GrpE is the nucleotide exchange factor of the bacterial chaperone DnaK, and our target is a version from Candidatus Berkelbacteria. The site lies mostly on the loops and short strands of its C-terminal portion, where acidic side chains and exposed backbone sit beside a few hydrophobic residues.

The target sequence: MKKIVKKKVKKSSKIAELTNLVKIKQAELINLQNRFEAQKKSLFLYANENLILDILPILDNFKRSTEHLPKELENDNWAKGINLIEKQLEEMLKNNGLERIIVEIGNEFDPNLHDAIEGEGEKINEIVLDGYKLNSKVIRPAKVKVN

The starting binder, an antibody Fv: VH: EVQLQESGPSLVKPSQTLSLTCSVTGDSITRGAWSWIRKFPGNKLEYMGYIDSSGKTFYHPSLKSRISITRDTSKNQHYLQLSSVTTEDTATYYCANQQYDYWGEGTLVTVSA VL: DIVLTQSPATLSVTPGDSVSLSCRASQSVDNRLHWYQQKSHESPRLLIKYADELESGIPSRFSGSGSGTDFTLSINSVETEDFGMYFCQQWRGRRLTFGGGTKLEIK

This is the structural model for those sequences.
Amino acid sequence: MKKIVKKKVKKSSKIAELTNLVKIKQAELINLQNRFEAQKKSLFLYANENLILDILPILDNFKRSTEHLPKELENDNWAKGINLIEKQLEEMLKNNGLERIIVEIGNEFDPNLHDAIEGEGEKINEIVLDGYKLNSKVIRPAKVKVN
Amino acid sequence: EVQLQESGPSLVKPSQTLSLTCSVTGDSITRGAWSWIRKFPGNKLEYMGYIDSSGKTFYHPSLKSRISITRDTSKNQHYLQLSSVTTEDTATYYCANQQYDYWGEGTLVTVSA
Amino acid sequence: DIVLTQSPATLSVTPGDSVSLSCRASQSVDNRLHWYQQKSHESPRLLIKYADELESGIPSRFSGSGSGTDFTLSINSVETEDFGMYFCQQWRGRRLTFGGGTKLEIK
């Protein structure tokens, strides 16, 4: 009697154990597949991040140049050509998911979007460097001065 | 993908300085701000301070006399030092990025004689 | 400091229930409030940004609402993986504070 009962219990317990293991492995496979699809999407969205970051100083320099354009040169063909190149670069970057962080003087400082390089107050009084998002991820915070 | 990892001693004696390292991979610590947060027994979270992309720091006023956050950009690491610790500084310490969408695993530091 | 008061402290529910968690600020924080989930032995996980913006990769059963001083995190049809601690965080200015948390547990 003990031998038969032990053998039946061992066999039944093994079937239950293997059935549960199959269910666990099926859940693990689904979770792995979901993680893999999420990783592929992230790679698609952010593969160009380092290249874009290396380009941003060039865009910054174009913006500095157009900000200092004398009024008597506003209709100059050379100056217009530079502005067109800047706009082409901005549009190309936008088409790759780049967005400028919008900052206005008097706006409240947001530590998620801004770095305060000077001042201790809570309101922005100067924009030192534009910040950017790539597909909603902040890749460079705006550098600002606060009051 | 950004990853953060805290490291340092798990046991510190009262009156000593607690020193922790946050190692960052997948992003440069010069591109944004990096924060330290701690969780006390009983699930209370406390923001401690941050170091910004230029190396300027901001500390919670309650800790200002005891806290120091520094960085080494060549190692892509930032550091927390908390001086004159007491048993009330026992907590799990986390580092996080500027947007708080990436956190380290946390490291438990016990302050005990 | 801006004090964040979360209620209830503990919420016991059955999977499939819909729930709401409250966070009340001692003064206005506009929409500058994040919600986090923290499961046992894990790091905090960002769920909701700016009171109502769902973080990428977070299931759509999570949503946030509110502004100023009163904020709500809603979970439509709680799943077994949702049990754990939930924290709100305000970040108006540079002095960030957290709420005391709400524990969501199985009934």
């Amino acid at each position: 009697m003990k031998k038969i009962v032990k053998k039946k219990v061992k066999k039944s317990s093994k079937i239950a154990e293997l059935t549960n293991l199959v269910k666990i492995k099926q859940a693990e496979l689904i979770n792995l597949q979901n993680r893999f699809e999420a990783q592929k999407k992230s790679l698609f969205l952010y593969a160009n991040e380092n290249l874009i970051l290396d380009i941003l100083p060039i865009l910054d320099n174009f913006k500095r140049s157009t900000e200092h354009l004398p009024k008597e040169l506003e209709n100059d063909n050379w100056a217009k050509g530079i502005n067109l190149i800047e706009k082409q670069l901005e549009e190309m970057l936008k088409n790759n998911g780049l967005e400028r962080i919008i900052v206005e003087i008097g706006n409240e400082f947001d530590p998620n979007l801004h770095d305060a390089i000077e001042g201790e107050g809570e309101k922005i009084n100067e924009i030192v460097l534009d910040g950017y998002k790539l597909n909603s991820k902040v890749i460079r915070p705006a550098k600002v001065k606060v009051n | 993908e950004v990853q953060l990892q805290e490291s340092g001693p798990s046991l510190v004696k009262p009156s000593q300085t607690l020193s922790l390292t946050c190692s960052v991979t997948g992003d440069s610590i010069t591109r944004g701000a990096w924060s330290w947060i701690r969780k006390f027994p009983g699930n209370k979270l406390e923001y401690m301070g941050y170091i910004d992309s230029s190396g300027k720091t901001f500390y919670h006023p309650s800790l200002k006399s005891r806290i120091s956050i520094t960085r080494d950009t060549s190692k892509n690491q930032h550091y927390l030092q908390l001086s004159s610790v007491t048993t009330e500084d026992t907590a799990t310490y986390y580092c996080a990025n500027q947007q708080y969408d990436y956190w380290g695993e946390g490291t438990l530091v016990t302050v005990s004689a | 400091d801006i004090v964040l008061t979360q209620s209830p402290a503990t919420l016991s529910v059955t999977p499939g229930d819909s729930v709401s968690l409250s966070c009340r600020a001692s003064q206005s924080v506009d929409n500058r409030l994040h919600w986090y989930q923290q499961k046992s032995h894990e790091s905090p996980r960002l769920l909701i940004k700016y009171a109502d913006e769902l973080e990428s990769g977070i299931p759509s059963r999570f949503s946030g609402s509110g502004s100023g001083t009163d904020f709500t995190l809603s979970i439509n049809s709680v799943e077994t993986e949702d049990f754990g601690m939930y924290f709100c965080q305000q970040w108006r200015g540079r002095r960030l504070t957290f709420g005391g948390g709400t524990k969501l547990e199985i009934k």

Every structure and every change in binding described here is computed, and none is measured. Antibody residues carry the prefix VH or VL, and unprefixed residues belong to GrpE. Numbering runs sequentially along each chain. Each candidate is built on the current lead, which at first is the starting Fv.

What does VH A33G/VL R32Y/VL Y50R do? VH A33 only grazes D115. VL R32 hydrogen-bonds to the backbone of E108 and F109 and rests against E108 and D110, while VL Y50 hydrogen-bonds to D110. The result is a large predicted loss. No reliable pose emerges, so the cause is uncertain, though replacing two partners of the same target loop is a plausible one.

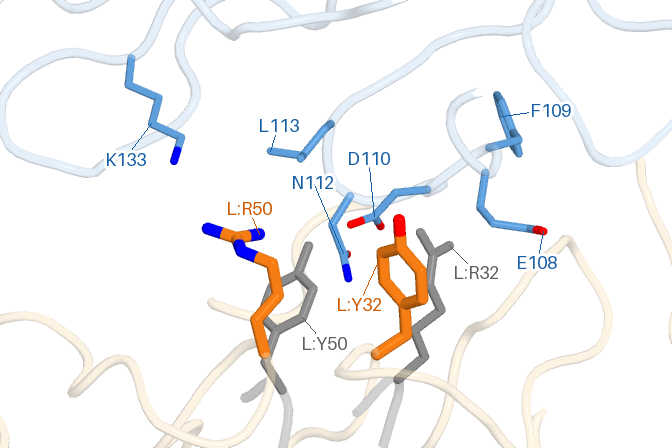
VL R32Y/Y50R near E108, F109 and D110, with old side chains in gray, new ones in orange and target residues in blue. In every panel, a dashed line is a polar contact in that particular model; the text counts only contacts that most of the models share.

How about VH G32F/VL W91N? VH G32, in CDR-H1, scarcely reaches P141, and VL W91, in CDR-L3, lies against D110 and P111. Predicted affinity increases sharply, and this becomes the current lead. VH F32 covers V138, I139 and P141, while VL N91 keeps the P111 contact and hydrogen-bonds to D110 and N112. Nearby, VH R31 trades its bond to N50 for a salt bridge with E49 and a bond to the I139 backbone. Both substitutions seem to match their surroundings, one hydrophobic and one polar, but their shares of the gain cannot be separated.

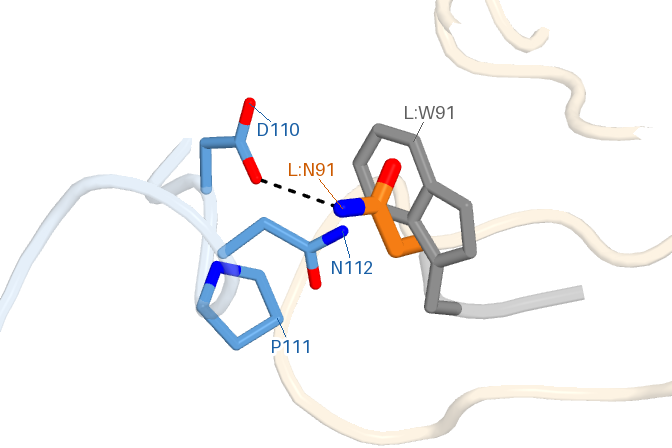
VL W91N beside D110, P111 and N112.

What follows from VH Q99T/VL Y50A/VL R94Q? VH Q99 bonds to the N112 backbone and touches V138, and VL Y50 bonds to D110. VL R94 leans on F109, bonds to the backbone of E120 and G121, and forms a salt bridge with E122. This candidate is far inferior by the score. VH T99 and VL Q94 keep only their packing, and VL A50 has no lasting contact. The missing polar interactions probably add up.

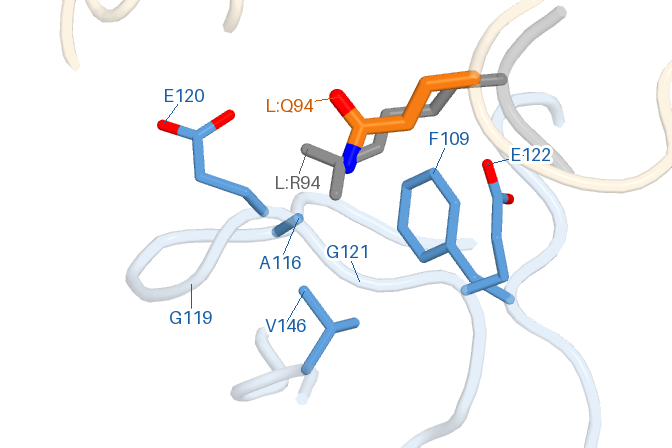
VL R94Q near F109, E120, G121 and E122.

How does VH F32I compare, exchanging the ring that covers V138, I139 and P141 for a branched side chain? It is predicted to impair binding. Isoleucine merely brushes V138 and P141, and VH R31 gains contacts with V138 and I139 but approaches the like-charged K137. Hydrophobicity alone appears insufficient without the reach of the phenyl ring.

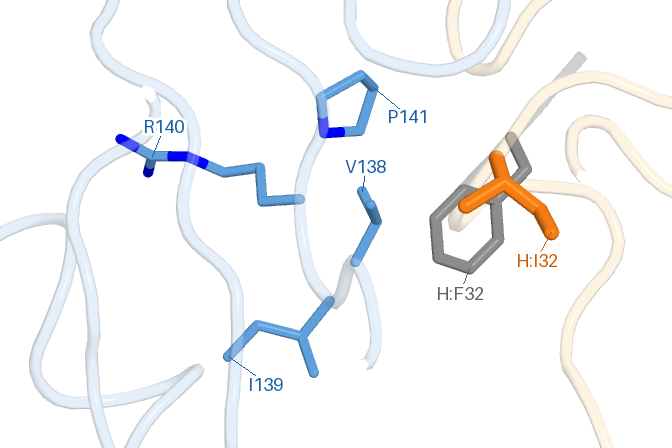
VH F32I beside V138, I139 and P141.

What happens with VL R94K, which keeps the positive charge where arginine meets F109 and the stretch from E120 to E122? Predicted affinity decreases. Lysine contacts F109 and E122, and its own backbone still bonds to E122, but the salt bridge and the bonds to E120 and G121 disappear. Arginine's broad guanidinium group likely serves several acceptors in a way that lysine's amine cannot.

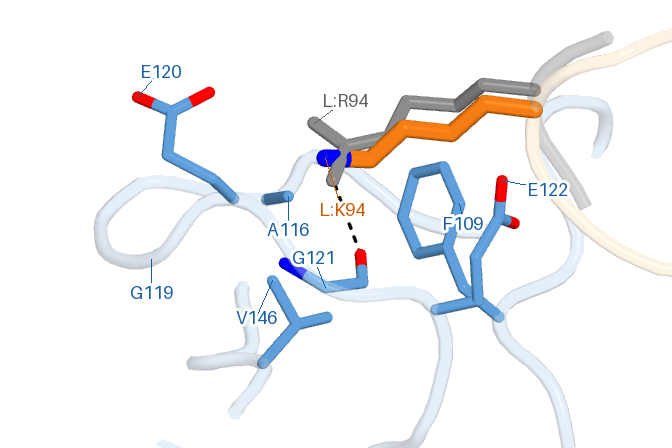
VL R94K with F109 and the loop from G119 to E122.

What about VH D52H in CDR-H2, where the aspartate makes only glancing contact with D115 and A116? The predicted loss is large. Histidine actually adds hydrogen bonds to D115 and the A116 backbone, but VH Q98 loses its bond to D115, and VL R94 shifts from the backbone of E120 and G121 to that of G119. The bulkier ring may win its contacts at the expense of more valuable ones.

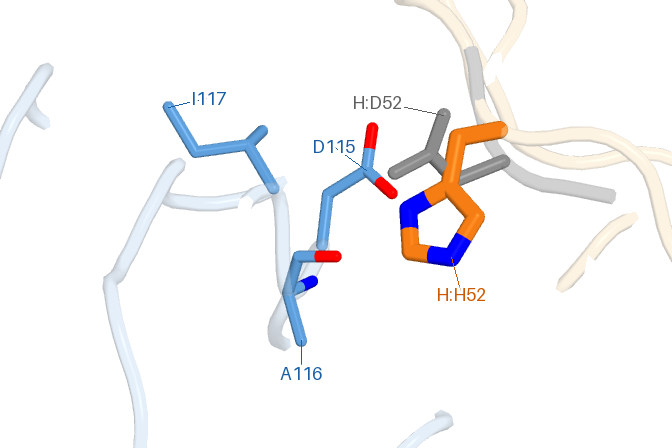
VH D52H beside D115, A116 and I117.

What comes of changing a tyrosine on each chain, with VH Y50D/VL Y50F? VH Y50 lightly touches F109, while VL Y50 both lies against D110 and hydrogen-bonds to it. The pair is predicted to impair binding severely, and the complex cannot be modelled with confidence. Phenylalanine lacks the hydroxyl for that bond, and aspartate brings negative charge toward an acidic site, so either could be responsible.

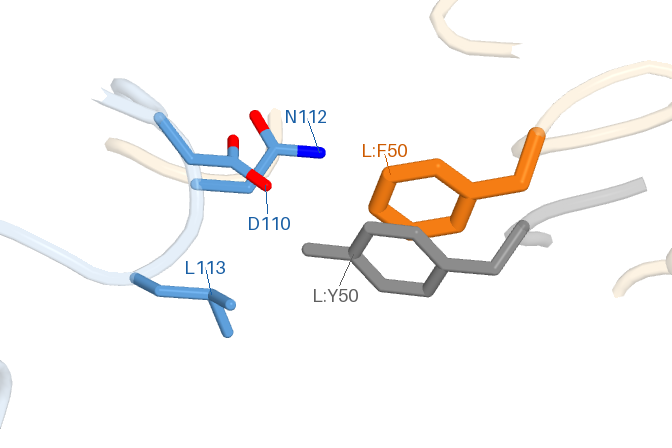
VL Y50F near D110, N112 and L113.

How do two histidines fare in VH F32H/VL N91H? VH F32 spans V138, I139 and P141, and VL N91 bonds to D110 and N112 while touching P111. The candidate is inferior by the score. VH H32 retains only I139. VL H91 still bonds to D110, but leaves P111 and simply rests against N112. VH R31 also loses its links to E49 and I139. Thinner hydrophobic coverage and lost polar contacts may both contribute.

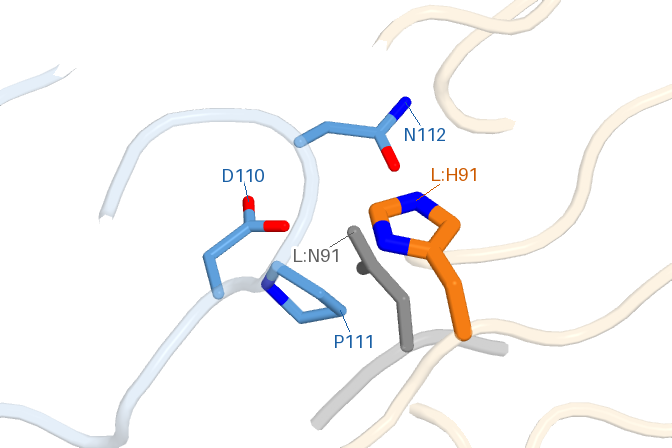
VL N91H with D110, P111 and N112.

What is the effect of VH Q98I in CDR-H3? The glutamine hydrogen-bonds to D115 and the backbone of P111 and H114, and sits against N112 and P141. Predicted affinity decreases steeply. Isoleucine touches P111 and N112, but its side chain can make none of those bonds, and contacts slip at VH F32, VH Q99 and VL R94. This suggests that the glutamine is a polar anchor that helps position the whole interface.

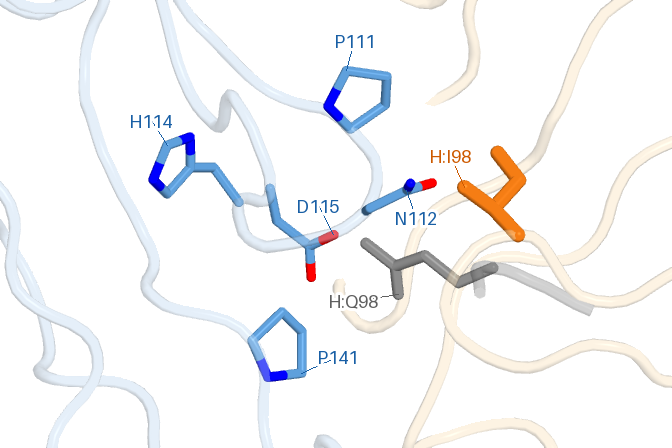
VH Q98I among P111, N112, H114, D115 and P141.

And VL R94P, replacing the arginine that bridges F109 and the loop around E122? This brings a large predicted loss, with no dependable pose to inspect. Proline has neither a charge nor a backbone NH to donate, and its rigidity could also reshape CDR-L3.

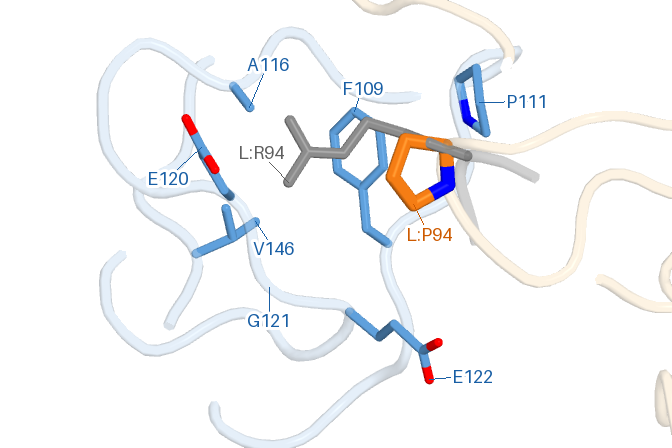
VL R94P near F109, E120, G121 and E122.

Where does VH F32N/VH S53E/VL L96N take the design? VH F32 covers the hydrophobic patch, VH S53 hydrogen-bonds to D115 and K143, and VL L96 just reaches P111. By the score, it is far inferior to the current lead. Without a trustworthy pose we can only guess why, but losing the phenyl ring and placing a glutamate near D115 are both reasonable suspects.

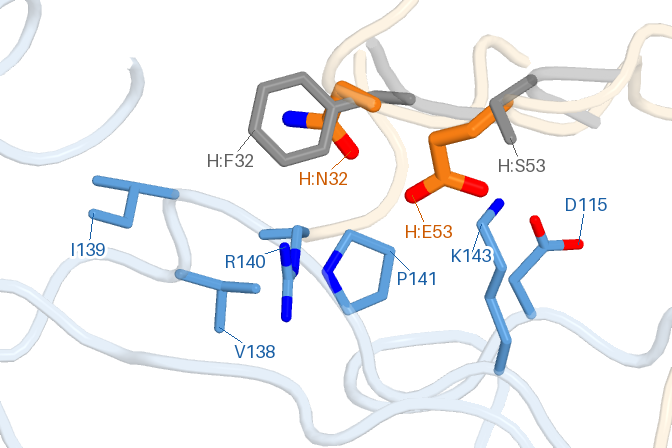
VH F32N/S53E near D115, V138, I139, P141 and K143.

What does VH R31Y/VH D52G/VL R32H change? VH R31 pairs with E49 and bonds to the I139 backbone, VH D52 skims D115 and A116, and VL R32 bonds to the backbone of E108 and F109. Predicted affinity decreases greatly. VH Y31 and VH G52 hardly meet the target, VL H32 engages only D110, and VH Q98 loses its bond to D115. Removing two well-connected arginines from an acidic interface is a likely cause.

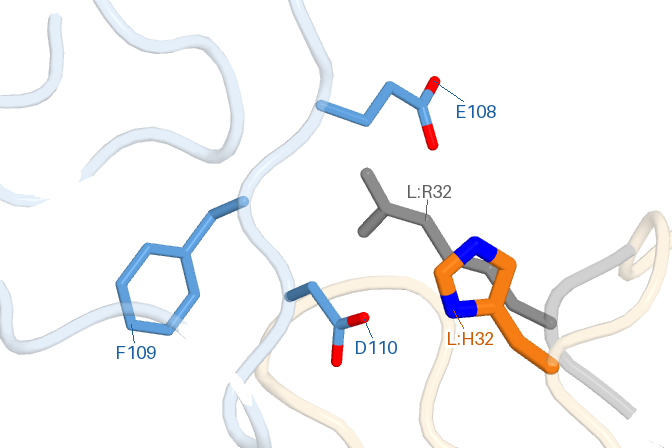
VL R32H beside E108, F109 and D110.

What if VH D52N puts an amide in place of the carboxylate that skims D115 and A116? It is predicted to improve binding, and this candidate becomes the current lead. Asparagine settles against D115 and hydrogen-bonds to the A116 backbone, leaving other contacts intact. It probably helps by removing a negative charge beside D115 and supplying a donor without histidine's bulk.

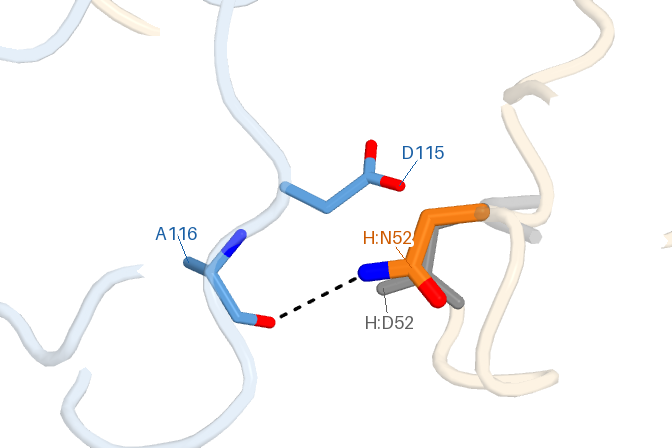
VH D52N beside D115 and A116.

How does VH Y50R/VH K56I/VL R92Y perform? VH Y50 has faint contact with F109 and P111, VH K56 lies against I117, and VL R92 forms a salt bridge with E108. The combination gives a predicted gain and is carried forward. VH R50 rests on P111 and bonds to its backbone, VH I56 stays against I117, and VL Y92 touches E108 without the salt bridge. VL R94 moves a backbone contact from E120 to G119 and exchanges its E122 salt bridge for packing. The new P111 bond and a more hydrophobic partner for I117 may outweigh the lost charge pairs, though no substitution here is tested alone.

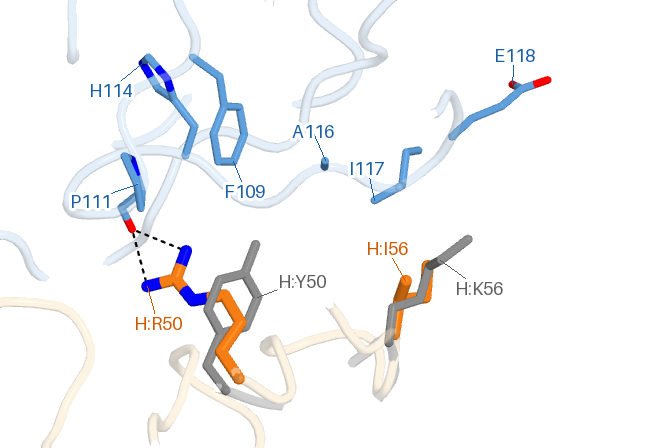
VH Y50R/K56I near F109, P111 and I117.

That candidate is the best overall, and is far superior to the starting Fv by the score. It carries VH G32F/Y50R/D52N/K56I and VL W91N/R92Y.

Its sequence: VH: EVQLQESGPSLVKPSQTLSLTCSVTGDSITRFAWSWIRKFPGNKLEYMGRINSSGITFYHPSLKSRISITRDTSKNQHYLQLSSVTTEDTATYYCANQQYDYWGEGTLVTVSA VL: DIVLTQSPATLSVTPGDSVSLSCRASQSVDNRLHWYQQKSHESPRLLIKYADELESGIPSRFSGSGSGTDFTLSINSVETEDFGMYFCQQNYGRRLTFGGGTKLEIK

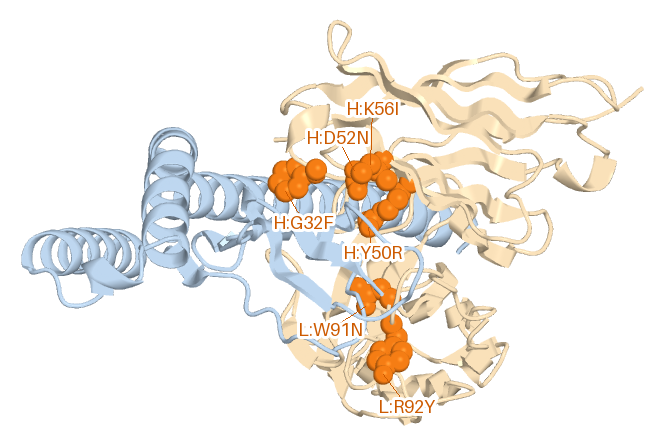
The whole final complex, with GrpE in pale blue, the binder in pale orange and side chains that differ from the start as orange spheres.

So what does GrpE want from a binder? The predictions favor well-fitted hydrogen-bond donors along the stretch from E108 to A116, often directed at its backbone. Single substitutions support glutamine at VH 98 and a compact, neutral asparagine at VH 52. On either side, they support phenylalanine at VH 32 to cover V138, I139 and P141, and arginine at VL 94 to reach the loop from G119 to E122.

Evidence from combined substitutions is less specific, but it favors keeping arginines at VH 31 and VL 32, glutamine at VH 99, serine at VH 53, and tyrosine at VL 50 with asparagine at VL 91 around D110. Arginine at VH 50, isoleucine at VH 56 and tyrosine at VL 92 are favored as a set.

The predictions argue against acidic side chains near D115, histidine at VH 52, proline at VL 94 and a hydrophobic replacement for the central glutamine. They also caution against swaps that merely look conservative: lysine at VL 94 keeps the charge and isoleucine at VH 32 keeps the hydrophobicity, yet both lower predicted affinity, apparently because shape and reach matter as well.